# Side-chain preferences at a minibinder interface with a mandelate racemase family protein

A glycine in a surface loop was the distinctive feature of this site. Having no side chain, it left the backbone open to both packing and hydrogen bonding. It belonged to the target, a mandelate racemase/muconate lactonizing enzyme C-terminal domain-containing protein, against which a 67-residue minibinder was varied. All structures and binding outcomes described here were computed, not measured.

Target sequence: MRVTEVQVWPVKGRHWPRFPMLFVEVHTDAGIVGLGESLCYQATGLLESINHAGEYLSEKDPFQIELHWEAMYRRGLHPAALSGIETALWDIVGQAAGQPIYNLLGGKCRDAIPVYVDGFFRGAQYIEDEYAEMAREAVAQGFRALKMDVDEPIPAAKRFNRSLAPADLRQMVQMVASVREAVGEDIDLAVDCHGAFDVAASVRLGEALAPFHLLWIEDPVPSGNVRALAKVTQETVTPICTGELLNTRYEFRELFEQQAADIIMPDLARTGGILEMKKIAAAADTYYIPVAPHNMVGPVATLASAHLCACIPNNLVLEYQLGDVPWVQDLLTAPVAVRDGAVDLPETAGLGAALNHQVAERYRAE

Starting design: MKLLGVTKEELLKLFKEVGGTEEQFEELIKEADGSQKELRKKLRIYTYRNLPESDHFEEFIKFIDKR

Folding the sequences together gives this model.
Amino acid sequence: MRVTEVQVWPVKGRHWPRFPMLFVEVHTDAGIVGLGESLCYQATGLLESINHAGEYLSEKDPFQIELHWEAMYRRGLHPAALSGIETALWDIVGQAAGQPIYNLLGGKCRDAIPVYVDGFFRGAQYIEDEYAEMAREAVAQGFRALKMDVDEPIPAAKRFNRSLAPADLRQMVQMVASVREAVGEDIDLAVDCHGAFDVAASVRLGEALAPFHLLWIEDPVPSGNVRALAKVTQETVTPICTGELLNTRYEFRELFEQQAADIIMPDLARTGGILEMKKIAAAADTYYIPVAPHNMVGPVATLASAHLCACIPNNLVLEYQLGDVPWVQDLLTAPVAVRDGAVDLPETAGLGAALNHQVAERYRAE
Amino acid sequence: MKLLGVTKEELLKLFKEVGGTEEQFEELIKEADGSQKELRKKLRIYTYRNLPESDHFEEFIKFIDKR
């Protein structure tokens, strides 16, 4: 079996026109087509990397995933390009073996993949009663874990000095308290800071939010300074989560060695693909750190992440976006099923779905 | 009949400009069950959750928020 072509399918998603959902197909001379997805967010040079990967992979054996990943990585290909292509290669191998991808990576640790809902508050005005109502609606749909942005009220101009004024802190506390009261103590609740704060502000925020027993505080300080994050984590009783911007196992190493986070959230479509995620998860497990994969794009990334989450013992919870464009589920020949706050695992070979080209062409970006 | 201070046809035109469909619009009206407050909320949520960030997105949100 030989690779014959790599195709890209940019499709209009919720974030268009800022960036598309970017699907990757790897075609073979055996008629098997592998499907993957690459996160386009902040991805300068991504299409050039996929083109280079296509030139490299031409006439190669798709089963040699580790060899190809290493070769493409050493050529300096964008990690998101590696992710989409590597996922497509696993889909090919799974189809050829007649097995779902998770069975080729050690088998299921769980029968369904618990999710948390990011963005339940989207479309609400920033007032306590609306956030509380939308949180209750998400729980009524069967979700048992939610994430909200706490940096919402801070204007971009104030974020440059990363301070946290007492009035802003009080507003954040009021919003979190309203959501916690609305959903009760048995629902997991996390907050996302988007790197808005300095170390001292982050510790004060953590202290103020401690009564709400949060699942985590995400990215309290900007990424890139592991020691600064480690100080926040050591001085905060609430778990600290980070990692959505980190690529490959190599960028996670220092995080683990300094014990700088309590939970990591690598993004499969960004960081290097399914097997790279499993390697990152294994390394995290040696530090007793669970994995909560970041997931903000299309249904292929969600499905690939579900395969990964199925076969890692230290899976915590998968990010799920509440709502997307009306055609998102029509993009796959078998839609992603979410029931009772969890993604169902496909039992079919490979990824468990193929791209619906008619729908992808209809909503093609560009 | 007026919805958010305009005709149903006028509101549908604005909703289509942000990528909504007539079928989706009729469902949101049905779910609002005659409440203008609920209709504004449902249009706002649907737009943020389910429609692309088009050039008309902010204009539509400003329109319904003022109604």

In the starting model, Arg44, Ile45 and Tyr48 of the binder's third helix gathered around that glycine, target Gly123. Binder Lys41 reached Glu133 on an acidic target helix, while binder residues 49 to 53 met the target loops around Asp324 and Trp16. Each variant was made from, and compared with, the best design so far, called the working design.

## The glycine loop and the acidic helix

For binding to the target, R49L was predicted to be strongly detrimental. Binder Arg49, in helix 3, had hydrogen-bonded to the backbone of target Phe120 and lain against Leu322 and Gly323. With leucine, the binder could not be placed reliably. The shorter side chain has no hydrogen-bond donor, so the position probably needed arginine's reach or polarity.

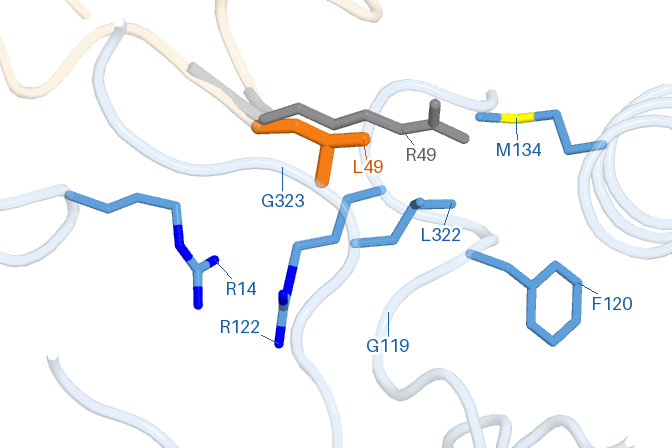
R49L overlaid on the starting pose, with the old side chain gray, the new one orange and target residues, including Phe120, Leu322 and Gly323, blue. Only one of the repeated predictions is pictured each time, with dashes for its possible hydrogen bonds; a bond that most other predictions lack is treated as absent in the text.

K42R/I45W/K62E read as a probable gain in predicted affinity. In helix 3, binder Lys42 had made no lasting contact, whereas Arg42 formed salt bridges with target Glu133 and Glu137. Binder Trp45 kept isoleucine's packing against target Gly123 and Met134, extended it to Glu130 and Glu133, and hydrogen-bonded to Glu130. Position 62, in binder helix 4, stayed out of the interface, and binder Pro52 shifted from target Val325 and Trp327 to Arg14. A guanidinium group and a broad ring bearing an NH plausibly suited the acidic helix, although neither was tested alone. This variant became the working design.

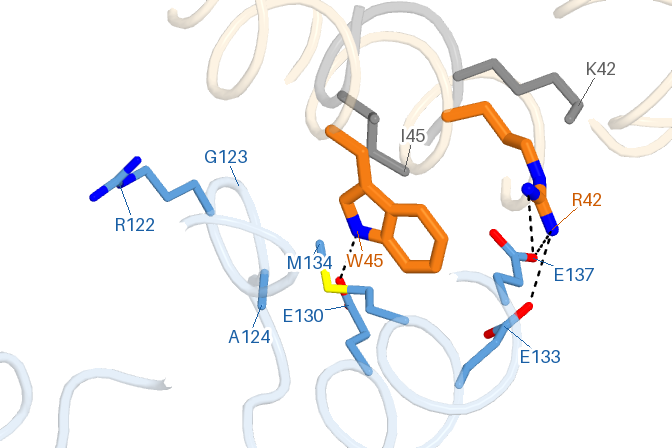
I45W and K42R beside target Gly123, Glu130, Glu133, Met134 and Glu137.

Set against the working design, R42F/W45Y/E53D was far inferior in predicted binding. No dependable arrangement of the complex emerged. Phenylalanine could not replace the salt bridges of binder Arg42, and tyrosine offered a smaller ring than Trp45. In the loop after helix 3, aspartate shortened binder Glu53, which had paired with target Arg18. Any of these could have been responsible.

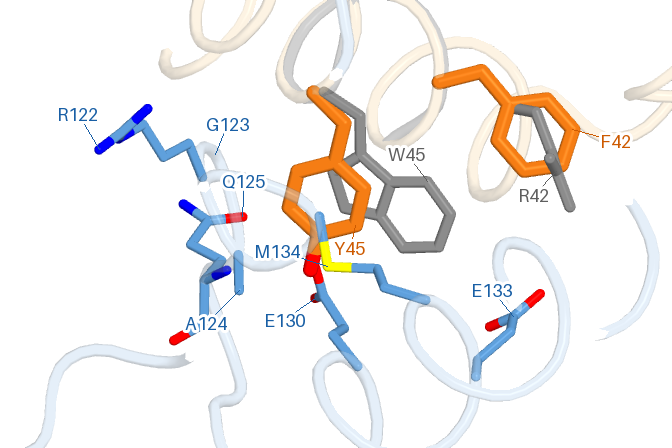
W45Y and R42F overlaid on the earlier pose, near target Gly123, Glu130, Glu133 and Met134.

Once W45R/T47L/E53D was introduced, binding was expected to fall well below that of the working design. The binder again lacked a reliable placement. Its Thr47, in helix 3, had made no stable contact, so the contacts directly at risk were those of Trp45 and Glu53. Arginine would complement the nearby target glutamates in charge, but might cover Gly123 and Met134 less well than an indole.

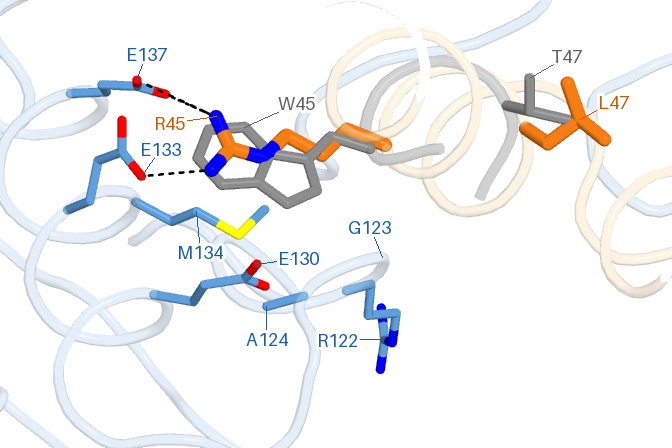
W45R and T47L with target Gly123, Glu130, Glu133 and Met134.

With K41S/R44F/N50S in place, modelled binding was much weaker. All these substitutions lay in helix 3. Binder Lys41 had paired with target Glu133, Arg44 had hydrogen-bonded to the target backbone at Gly123 and Ala124, and Asn50 had done so at Asp324. The variant's position on the target was uncertain, perhaps because short serines and a nonpolar ring could not maintain these polar links.

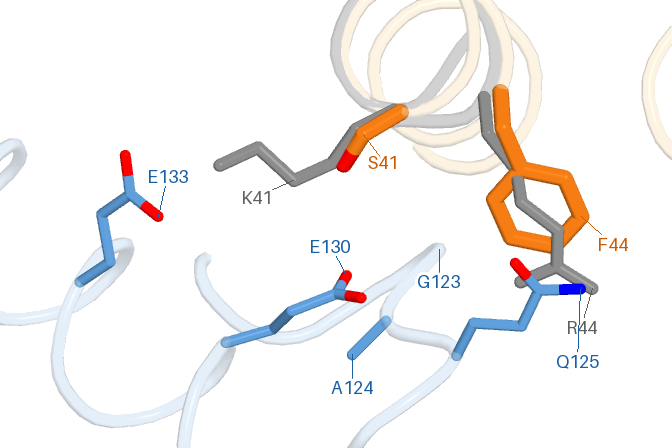
R44F and K41S overlaid on the earlier pose, facing target Gly123, Ala124, Glu130 and Glu133.

## Along helix 3 and its flanks

With D65S, the binder was predicted to hold the target more firmly, and the substitution was carried forward. Binder Asp65, in helix 4, had only grazed target Gln125, and serine made no persistent contact. Elsewhere, binder Arg44 gained a salt bridge to target Glu130 and packing against Gly123, while giving up its bond to Ala124. Binder Leu51 settled against target Pro326, although packing against target Arg14 and His15 was lost. The benefit therefore seemed indirect, possibly arising from the removal of a negative charge near an acidic surface.

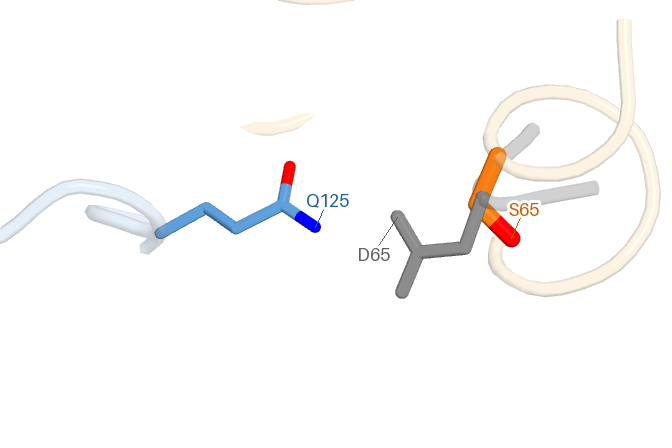
D65S near target Gln125.

N50H was computed to be detrimental to binding. At the end of binder helix 3, histidine preserved asparagine's contact with target Gly323 and its hydrogen bond to the Asp324 backbone. However, the main-chain bond to target Val325 disappeared, as did the contact of binder Thr21 with target Pro326. The bulkier ring may have fitted this loop less well.

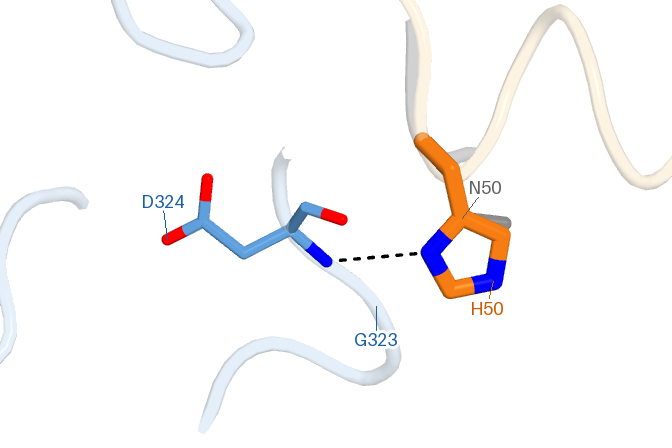
N50H beside target Gly323 and Asp324.

The likely result of K41Y/E53I was a large loss in predicted affinity. Binder Lys41 had rested against target Glu130 and paired with Glu133, a charge interaction that tyrosine could not supply. Binder Glu53 had made a main-chain hydrogen bond with target Trp16, which a β-branched isoleucine might disturb. Without a trustworthy model of the complex, neither explanation could be checked.

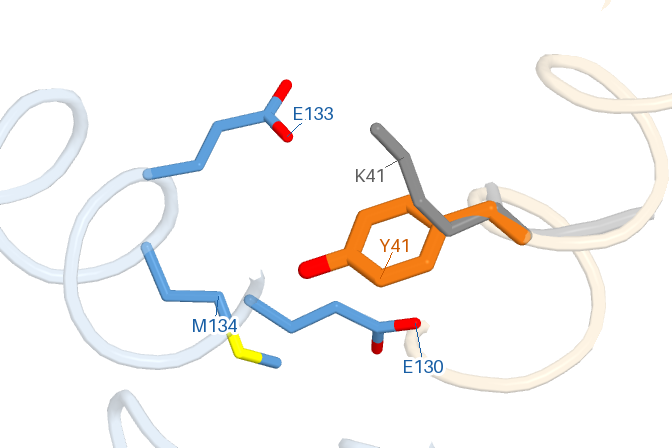
K41Y overlaid on the earlier pose, with target Glu130, Glu133 and Met134.

Compared with the working design, R44K was inferior in modelled binding. The binder's new lysine retained the hydrogen bond to the backbone of target Gly123 and the salt bridge with Glu130. It lost arginine's packing against Gly123 and Gln125 and the hydrogen bond to Gln125, and contacts with target Pro326 and Trp16 also lapsed. Positive charge alone thus appeared insufficient: the flat guanidinium group can lie along a loop while donating hydrogen bonds in several directions.

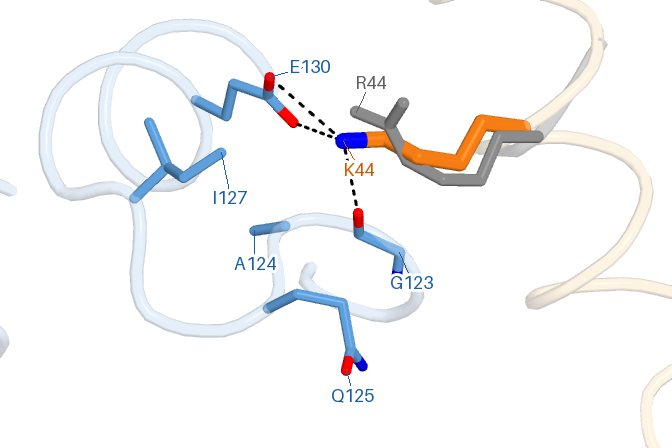
R44K among target Gly123, Ala124, Gln125 and Glu130.

Once W45F/E53D was made, binding was expected to decrease sharply. Binder Phe45 touched target Gly123, Ala124 and Met134 but no longer reached Glu130 or Glu133, and it lacked the indole NH. Binder Arg42 also lost its salt bridges. Meanwhile, binder Asp53 exchanged the main-chain bond with target Trp16 for contacts with His15. Release of the acidic helix was a plausible cause, but could not be separated from the change in the loop.

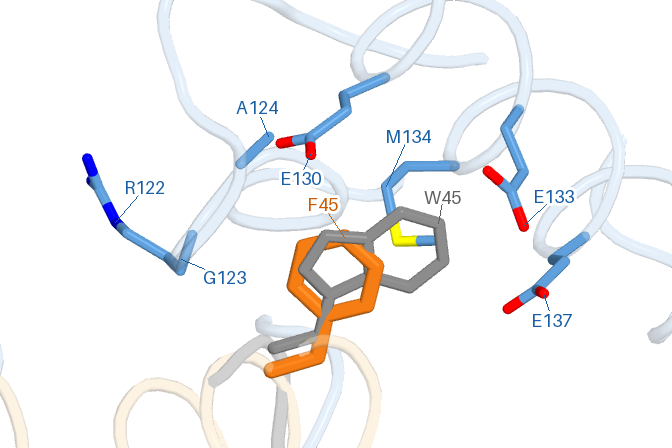
W45F with target Gly123, Ala124, Glu130, Glu133 and Met134.

## The binder loops and the adjoining helix

With G19D/E53R in place, predicted binding was stronger, and this variant became the working design. In an earlier binder loop, Gly19 had scarcely reached target Pro326, whereas Asp19 lay against Trp327. Binder Arg53 kept the main-chain bond to target Trp16 without adding a side-chain contact, and binder Arg49 gained packing against target Arg122. The added packing may have helped, but neither substitution could be credited alone.

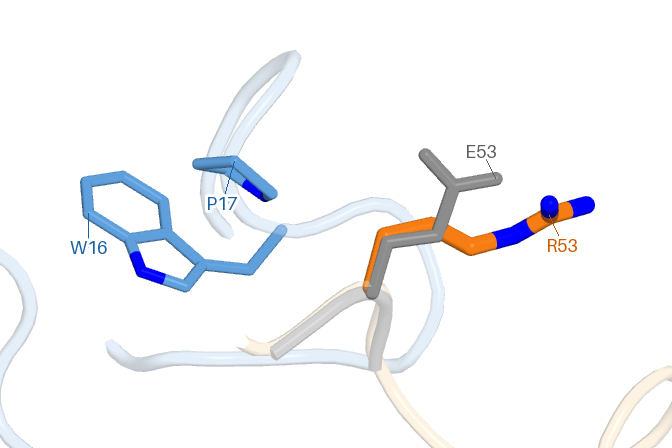
E53R next to target Trp16 and Pro17.

With D19G/R53D, the binder held the target far less firmly in the prediction. Binder Gly19 gave up the contact with target Trp327. Binder Asp53 bonded to target His15 and Arg18 in place of Trp16, and binder Asn50, Leu51 and Pro52 lost contacts with target Val325, Pro326 and Trp16, respectively. Aspartate may have drawn the loop out of register, so that a new salt bridge came at the cost of the surrounding fit.

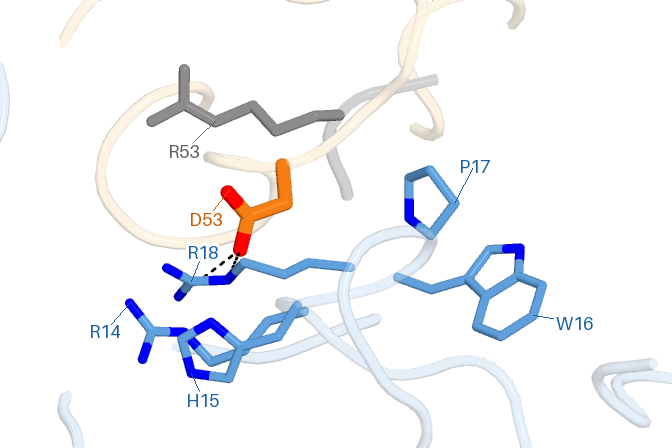
R53D with target His15, Trp16 and Arg18.

For binding, R42M/R44K/Y46F was predicted to be highly detrimental. These helix 3 substitutions left the binder without a well-defined position. Methionine removed the charge that had engaged target Glu133 and Glu137, and R44K had already been unfavorable alone. Binder Tyr46 had only brushed target Pro326, so the role of its hydroxyl remained unclear.

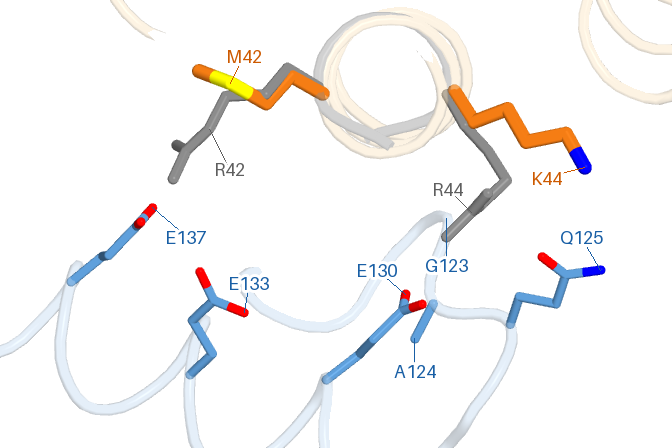
R44K and R42M overlaid on the earlier pose, near target Gly123, Gln125, Glu130, Glu133 and Glu137.

N50Q read as a large loss in computed affinity. Yet binder Gln50 reproduced asparagine's packing against target Gly323 and Asp324 and its hydrogen bonds to the backbone of Asp324 and Val325. The contacts did not explain the result. Together with N50H, it suggested little tolerance for a larger side chain here.

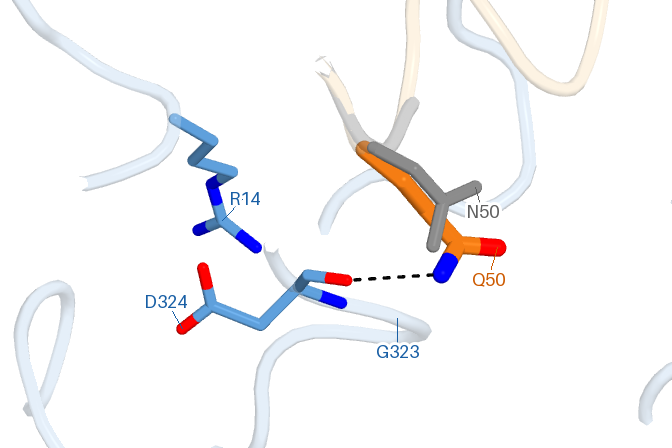
N50Q beside target Arg14, Gly323 and Asp324.

When D19E/R44Q/R53A was set against the working design, its predicted binding was far inferior. Binder Glu19 made only glancing contact with target Trp327, and binder Gln44 retained only the backbone bond to target Gly123. Binder Arg40 took up target Gln125 and Glu130, apparently without compensating. Binder Ala53 preserved the main-chain bond to target Trp16, so the visible losses lay at positions 19 and 44.

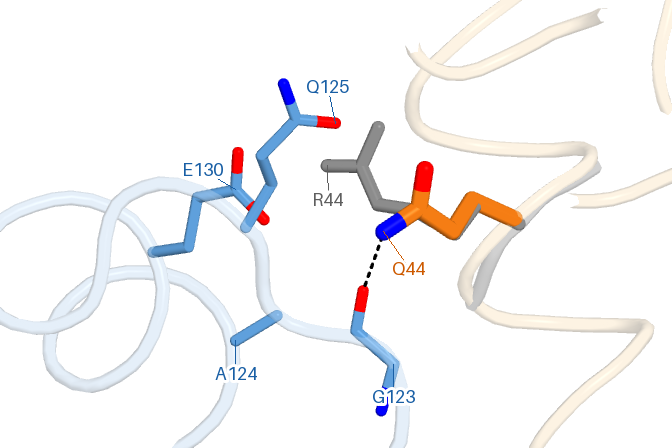
R44Q facing target Gly123, Gln125 and Glu130.

Once L51H was introduced, binding was expected to drop steeply. In the binder loop after helix 3, histidine still lay against target Pro326, but binder Thr21 lost its contact with that proline and Asn50 its packing against target Gly323. Binder Arg49 traded target Arg122 for a backbone bond to Phe120. The nonpolar proline ring probably suited leucine better than a polar imidazole.

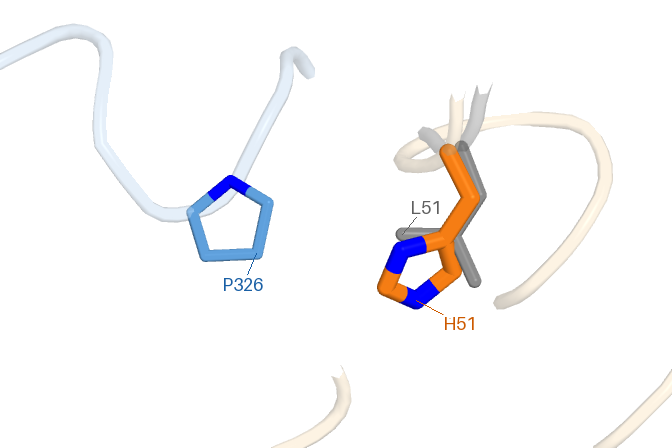
L51H beside target Pro326.

With P52V in place, modelled binding was weaker than for the working design. Binder Pro52 had nestled among target Trp16, Val325 and Trp327, while valine reached only the tryptophans. Binder Asn50 also lost packing against target Asp324. Proline's ring may have both filled this recess and restrained the loop.

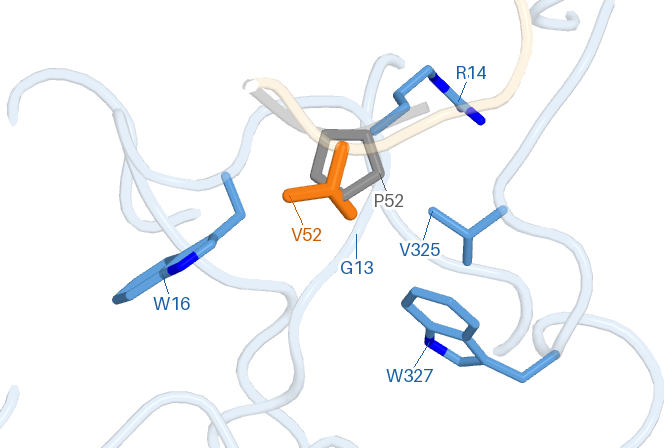
P52V among target Trp16, Val325 and Trp327.

## The interface as a whole

The best design carried G19D/K42R/I45W/E53R/K62E/D65S. It was predicted to bind far better than the starting design, with a confidently modelled interface.

Final design: MKLLGVTKEELLKLFKEVDGTEEQFEELIKEADGSQKELRKRLRWYTYRNLPRSDHFEEFIEFISKR

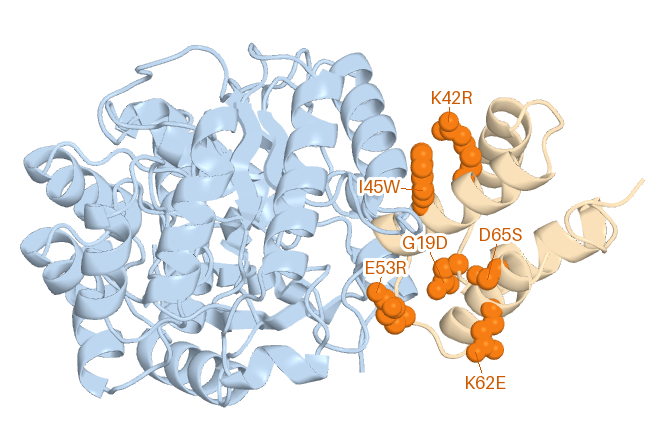
The final complex, with the target pale blue, the binder pale orange and side chains that differ from the start as orange spheres.

Against the target's glycine loop and acidic helix, the predictions favored a large aromatic side chain surrounded by basic ones. Binder Trp45 spanned target Gly123 and Met134 while bonding to Glu130, and binder Lys41, Arg42 and Arg44 paired with the target glutamates. Single substitutions supported arginine over lysine at binder position 44 and over leucine at 49. The evidence for positions 41, 42 and 45 came only from combined changes, and binder Tyr48, which lay against target Arg122 and Gly123, was never varied.

Around target Trp16 and Gly323 to Trp327, the predictions favored close fit: a compact asparagine at binder position 50, a nonpolar leucine at 51 and proline at 52, with Asp19 and Arg53 favored as a pair. They argued against enlarging Asn50, placing a polar ring at 51, replacing Trp45 or stripping positive charge from helix 3. They also disfavored every variant with aspartate at 53, although that residue was always introduced alongside other substitutions.